# Nanobody edits against a DUF5348 domain protein

The target is a DUF5348 domain-containing protein from *Candidatus* Hakubella thermalkaliphila.

Target sequence: MMREGVLRYDADLDRWCYDEGDARESLYCGEVIAVRITDHFLWGRVEMDRRRDWYCIFRGKNETVVTLRKGNWYPARMKD

Starting nanobody, numbered sequentially along the chain: EVQLVESGGGLVQAGGSLRLSCVASGIITDDNVMAWYRQPPGNERDWVATIYKRRTYYADSVKGRFTVSRDNAKNTLYLQMNSLEPEDTATYYCWDQSRNIWGQGTLVTVSS

Predicted structure:
Amino acid sequence: MMREGVLRYDADLDRWCYDEGDARESLYCGEVIAVRITDHFLWGRVEMDRRRDWYCIFRGKNETVVTLRKGNWYPARMKD
Amino acid sequence: EVQLVESGGGLVQAGGSLRLSCVASGIITDDNVMAWYRQPPGNERDWVATIYKRRTYYADSVKGRFTVSRDNAKNTLYLQMNSLEPEDTATYYCWDQSRNIWGQGTLVTVSS
């Protein structure tokens, strides 16, 4: 079943979370998530680098890497 | 060029209620992520509440007391604030993430 929520930065935890309003889950590197950066959802995985910057790496022929901006809330979907 | 205008702020006694409005000069849809932030005097701007589609999100300090909603037909975002406390005193700002625009703010003062 497809869950719907947002991918957002939790400053208290210093970590990106998947948040459905009534439930919030910290994300770990490698977790698969669909994220809407501009106008449609794309499937990818979340990753963190050594400087603790977080990215979404989208599937495709040439993996697209988008830096997650702490002030942004990204519409997101996860599978159960 | 879209603008956001907040209103409804004022002076209220602790325990009271206020309803803030944020009117957009352009179209709001359910796909827009919109939020309320507040800036207490002498402090940084803090997140209060966010709305996306039918989902609402709240800072722990306001859960159960504040309700965010929107009326897309009126291009308006609302914040219903109940059981107000002096710590809620701040300038409240409306934010439209897709356009990355902020309103000018509306001052809420809660007296003990």
């Amino acid at each position: 079943m497809m869950r719907e929520g947002v991918l957002r930065y939790d400053a208290d935890l210093d970590r990106w979370c998947y948040d459905e309003g009534d439930a919030r889950e910290s994300l770990y590197c490698g977790e698969v998530i669909a994220v809407r950066i501009t106008d449609h959802f794309l499937w990818g995985r979340v990753e963190m680098d050594r400087r603790r910057d977080w990215y979404c790496i989208f599937r495709g022929k040439n993996e697209t890497v988008v830096t997650l901006r702490k002030g942004n809330w990204y519409p997101a979907r996860m599978k159960d | 060029e879209v603008q956001l205008v907040e209103s409804g702020g004022g002076l209220v006694q602790a325990g009271g209620s206020l309803r803030l409005s944020c009117v957009a000069s352009g179209i709001i849809t359910d796909d827009n992520v919109m939020a309320w932030y507040r800036q207490p005097p002498g402090n940084e701007r803090d997140w209060v509440a966010t709305i996306y589609k039918r989902r609402t999100y709240y800072a722990d300090s306001v859960k159960g007391r504040f309700t965010v909603s929107r009326d897309n037909a009126k291009n308006t975002l609302y914040l219903q604030m109940n059981s107000l406390e002096p710590e809620d005193t701040a300038t409240y700002y409306c934010w439209d993430q897709s356009r990355n625009i902020w309103g000018q703010g509306t001052l809420v003062t809660v007296s003990s």

Nothing here is measured in a lab: the structures are predictions, and each effect is judged by how a model rates the interface.

## 1. K53->D and Y57->K

With K53->D and Y57->K in CDR2, the mutant is far less likely to bind than the starting design, by the model. In the original, K53 lies against target E4, while Y57 covers target V6, D19, E20, G21 and W73 and hydrogen-bonds to the D19 backbone. The mutant has no reliable placement. An acid facing E4 and the loss of a broad ring are both plausible causes.

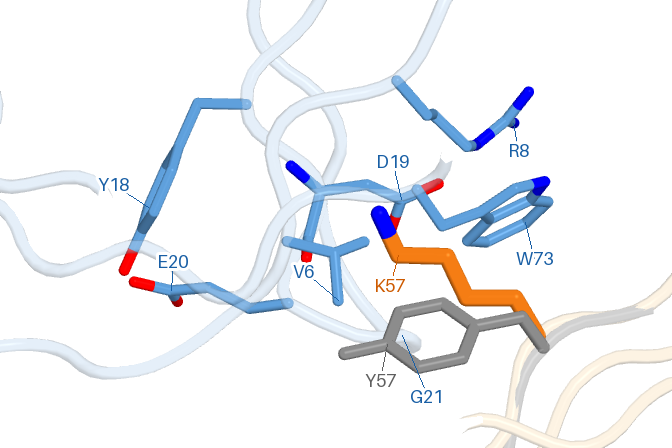
Y57->K laid onto the earlier pose near target V6, D19 and W73, with the old side chain gray, the new one orange and target residues blue. These views use one predicted model apiece and draw its polar contacts as dashes; a bond that most other predictions lack is treated as absent in the text.

## 2. Y52->M

Y52->M sharply decreases predicted affinity. The CDR2 tyrosine rests on target V6 and P75, and with methionine the model cannot settle on a pose. A flexible hydrophobic chain seems a poor substitute for the flat, hydroxyl-bearing ring.

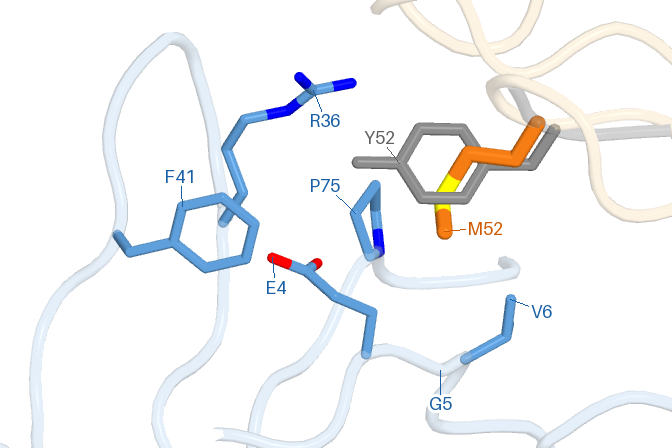
Y52->M beside target E4, V6 and P75.

## 3. Y57->F

Y57->F improves the modelled interface and becomes the incumbent. Phenylalanine gives up the hydrogen bond to the target D19 backbone but keeps the packing on V6, D19, E20, G21 and W73, suggesting that the ring matters more than its hydroxyl. Binder K53 also gains a salt bridge with target E4, although it now sits near the like charge of target R77.

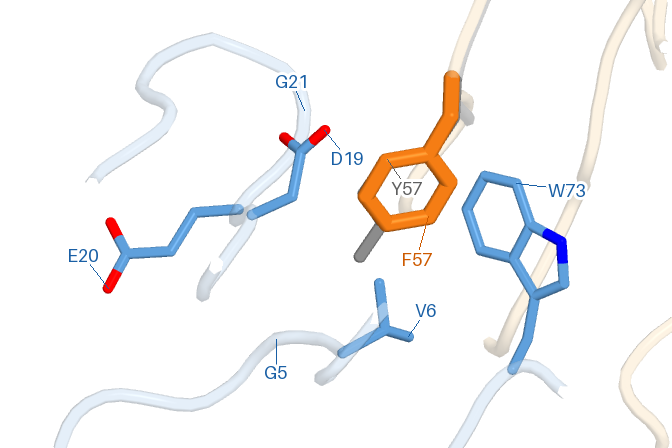
Y57->F among target V6, D19, E20, G21 and W73.

## 4. F57->I

F57->I makes a much poorer predicted binder, and no dependable pose emerges. Isoleucine is hydrophobic, but its short, branched shape probably cannot span the surface that the ring covers, from target V6 and W73 to the D19–G21 turn.

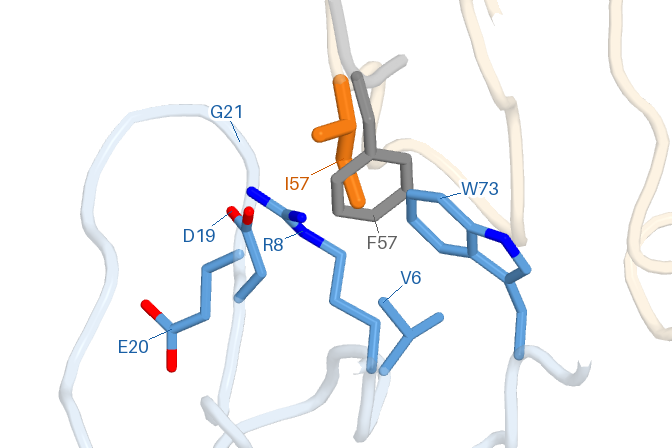
F57->I near target V6, D19, G21 and W73.

## 5. D31->Y

D31->Y, in CDR1, is expected to hurt. The aspartate makes a salt bridge and a backbone hydrogen bond with target R36, whereas tyrosine only leans against that arginine. Binder V33 also loses contact with target W73, and binder W47 with target R8. In this setting, the added packing apparently fails to repay those losses.

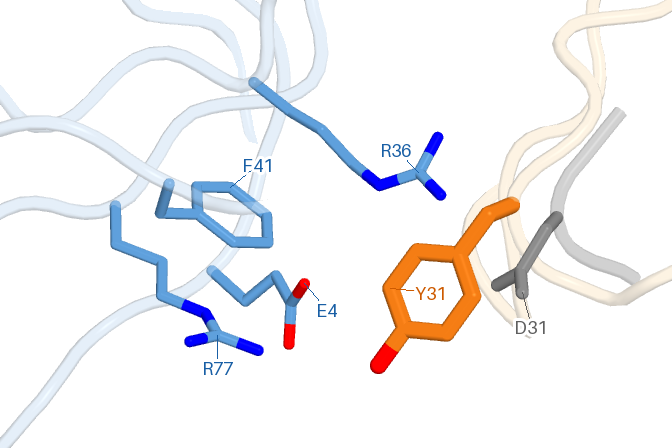
D31->Y near target R36, F41 and R77.

## 6. T50->S and Y52->E

The modelled interface deteriorates with T50->S and Y52->E, and the pose becomes uncertain. Serine lacks a methyl group that T50 can offer target W73. Glutamate puts a charge where the Y52 ring meets the nonpolar target residues V6 and P75. Either edit could be responsible.

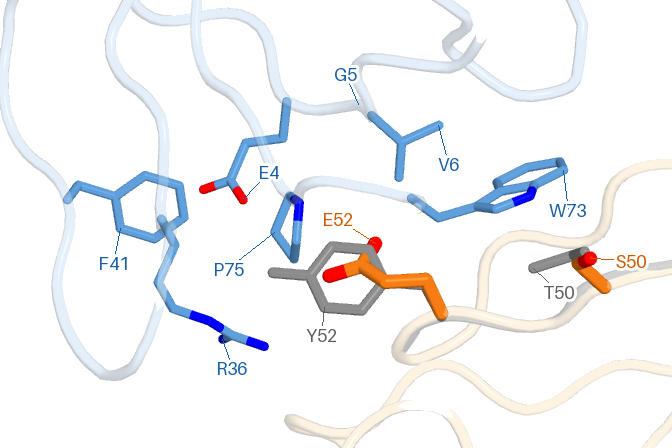
T50->S and Y52->E near target V6, W73 and P75.

## 7. Y52->H

Y52->H leaves the nanobody much less likely to bind, by the model, which finds no convincing placement. Histidine keeps a flat ring, but a smaller, more polar one that may cover target V6 and P75 less well.

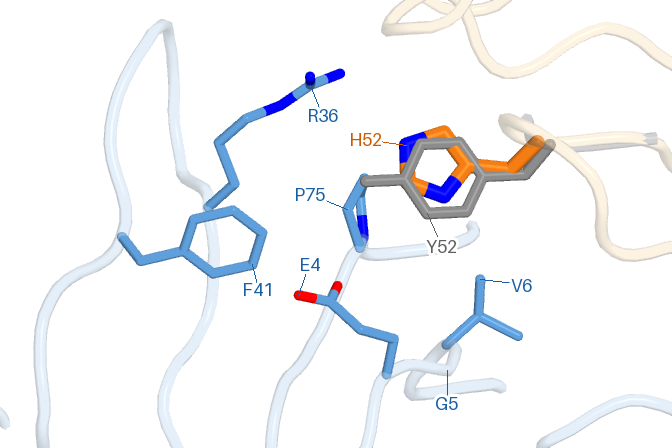
Y52->H beside target E4, V6 and P75.

## 8. V33->G and F57->M

Predicted affinity decreases steeply when V33->G is combined with F57->M. Glycine removes the CDR1 side chain that touches target W73 and P75, and methionine replaces the ring on V6, W73 and the D19–G21 turn. Both could weaken packing around W73, but the mutant's pose is too uncertain to show this.

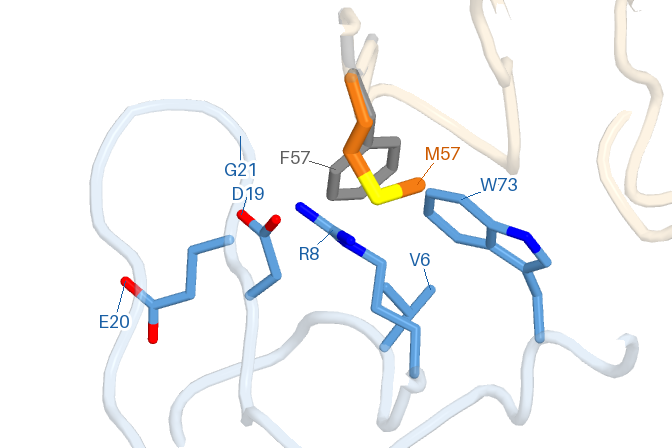
F57->M laid onto the earlier pose near target V6, D19 and W73.

## 9. Y52->D and F57->D

Together, Y52->D and F57->D are expected to hurt badly. Both rings that lie on target V6 give way to short acids, and no trustworthy pose remains. Lost packing is a likely cause, perhaps compounded by repulsion from target E4, D19 and E20.

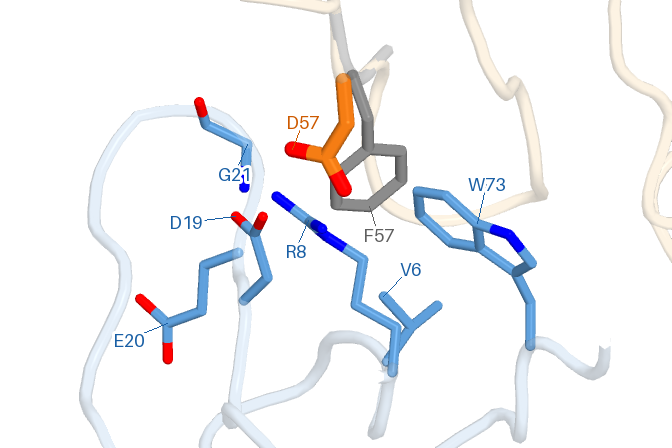
F57->D laid onto the earlier pose near target V6, D19, E20 and W73.

## 10. T50->I

T50->I yields a poorer predicted binder. Isoleucine touches target W73 as threonine does, but binder V33 loses its own contact with that tryptophan. The larger side chain may crowd a surface that several binder residues share.

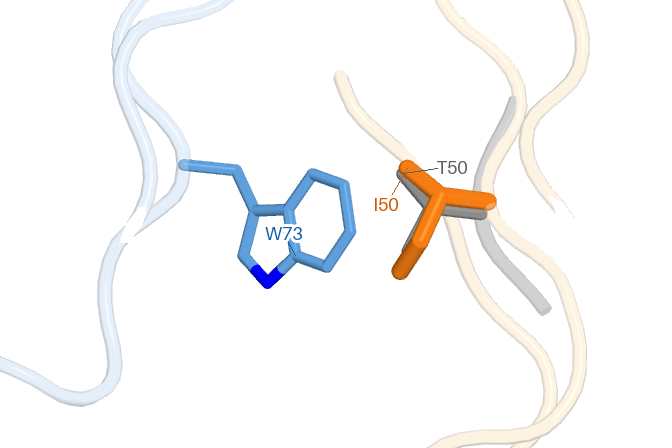
T50->I next to target W73.

## 11. Y52->F and F57->Y

With Y52->F and F57->Y, the modelled interface deteriorates severely and the binder has no clear placement. Restoring Y57 makes this the starting design with only the Y52 hydroxyl removed. Since the starting design does have a defined pose, that hydroxyl appears to matter, although packing on target V6 and P75 does not explain why.

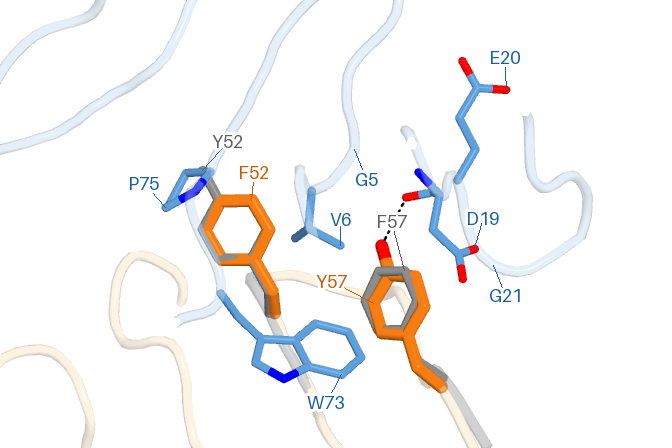
Y52->F and F57->Y near target V6, D19, W73 and P75.

## 12. R55->Y and F57->H

The mutant carrying R55->Y and F57->H is far less likely to bind, by the model. In the incumbent, CDR2 residue R55 lies against target E4 and E20 and hydrogen-bonds to their backbones. Tyrosine is unlikely to reproduce those bonds, and histidine offers target V6 and W73 a smaller, more polar ring than F57. The pose is unresolved, and the two effects cannot be separated.

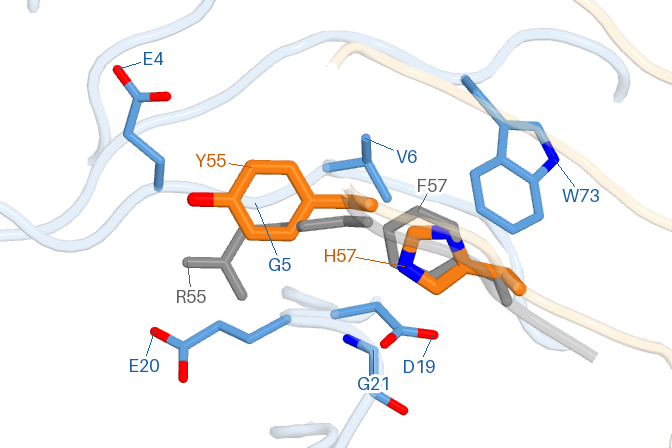
R55->Y and F57->H near target E4, V6, E20 and W73.

## 13. R55->I

R55->I increases predicted affinity, and this mutant takes over as the incumbent. The arginine's backbone hydrogen bonds disappear, and isoleucine only grazes target E4, G5, E20 and G21. The binder also loses the K53 salt bridge to target E4, the F57 contact with target E20 and the W47 contact with target R8. The contacts do not explain the gain, but the arginine's bonds appear dispensable.

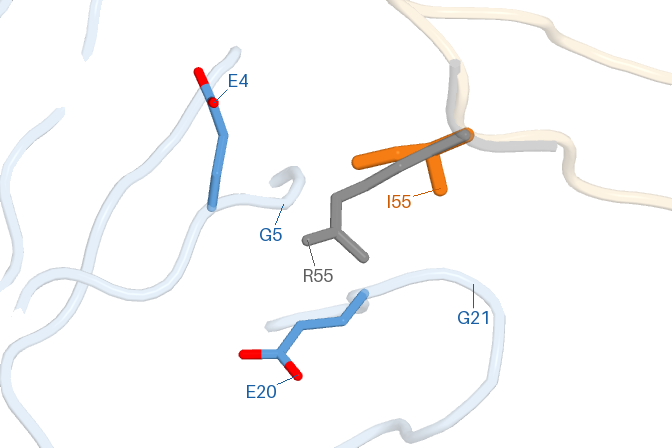
R55->I near target E4, G5, E20 and G21.

## 14. D31->Y and Q97->S

Pairing D31->Y with Q97->S gives a better predicted binder, and both edits join the incumbent. Y31 trades the aspartate's bonds to target R36 for packing on R36 and F41 and a hydrogen bond to R77. In CDR3, S97 keeps the glutamine's hydrogen bond to the target W73 backbone and replaces its packing on N72 and W73 with a hydrogen bond to N72. Binder Y52 gains contact with target G5, and the K53 salt bridge and F57 contact with target E20 return.

D31->Y is unfavorable in mutant 5, where it reaches neither F41 nor R77. The shorter S97, or the I55 now present, may let it sit differently, but neither edit in this pair can be credited alone.

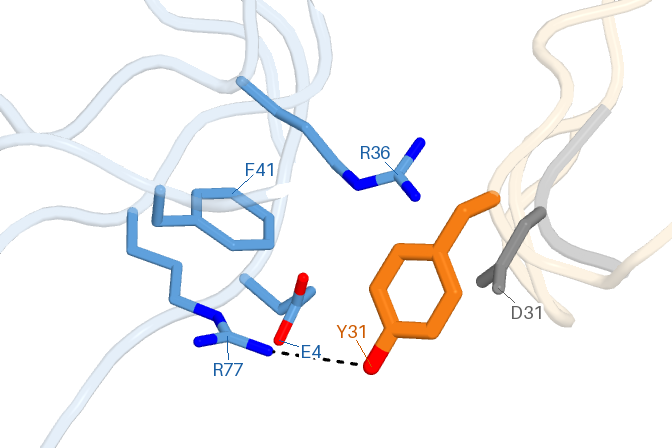
D31->Y among target R36, F41 and R77.

## 15. Y52->H

On this incumbent, Y52->H decreases predicted affinity. Y52 now hydrogen-bonds to target E4 and packs on E4, G5, V6 and P75. Histidine keeps that bond and adds one to the G5 backbone, but loses the packing on E4. Hydrogen bonding alone seems insufficient: taken with mutant 11, this suggests that both tyrosine's larger ring and its polar tip count.

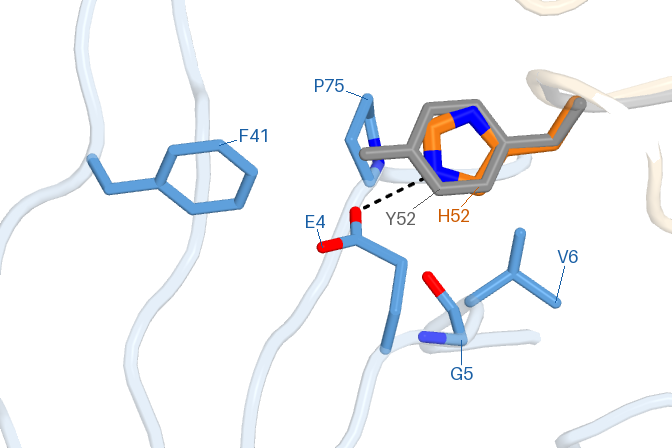
Y52->H among target E4, G5, V6 and P75.

## 16. I55->F

I55->F is expected to hurt. In the incumbent, I55 rests against target E4, and phenylalanine extends that contact to E20. Extra contact brings no benefit here, perhaps because this acidic edge suits a compact side chain better than either a ring or a long arginine.

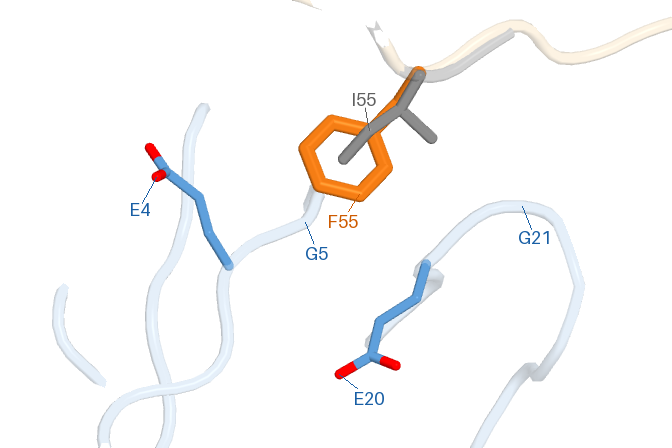
I55->F near target E4, G5, E20 and G21.

## 17. N100->E

N100->E, in CDR3, leaves predicted affinity essentially unchanged, so the incumbent keeps N100. The asparagine only brushes target R69, whereas glutamate forms a salt bridge with it and both packs against and hydrogen-bonds to target N72. Meanwhile binder S97 loses its bond to N72, and binder W95 loses its packing on N72 and W73. The gains and losses plausibly cancel.

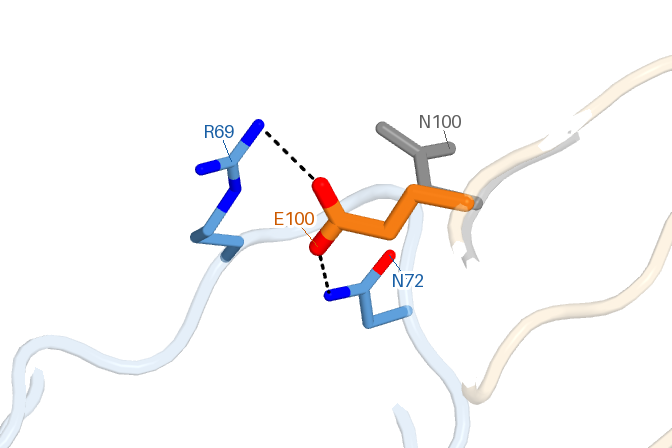
N100->E beside target R69 and N72.

## The final design and what the target favors

The best design is mutant 14, carrying D31->Y, R55->I, Y57->F and Q97->S. It is a far better predicted binder than the start, though the model is only moderately confident in its interface.

Final sequence: EVQLVESGGGLVQAGGSLRLSCVASGIITDYNVMAWYRQPPGNERDWVATIYKRITFYADSVKGRFTVSRDNAKNTLYLQMNSLEPEDTATYYCWDSSRNIWGQGTLVTVSS

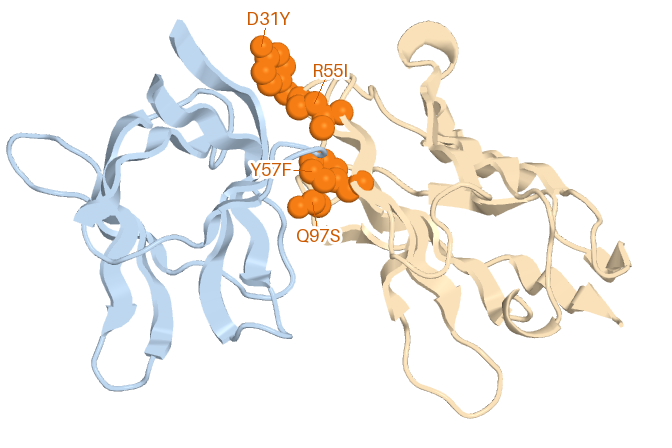
The final complex, with the target pale blue, the binder pale orange and side chains that differ from the start as orange spheres.

The predictions favor an interface built around target W73, V6 and P75. Binder positions 52 and 57 are the most demanding: tyrosine at 52, covering V6 and P75 while bonding to E4, and phenylalanine at 57, reaching from V6 and W73 to the D19–G21 turn. Binder V33, W47, T50 and W95 complete the packing on W73, with the small threonine preferred over isoleucine at 50.

At the edges, the model favors a compact isoleucine at binder position 55 and places K53 in a salt bridge with target E4. Binder Y31, against target R36, F41 and R77, is supported only in combination with S97, which bonds to target N72 and the W73 backbone.

The predictions argue against replacing either CDR2 ring with an aliphatic, charged or histidine side chain, removing the Y52 hydroxyl, or putting an aromatic at 55. They also give no reward for a new salt bridge that comes at the cost of contacts on target N72 and W73.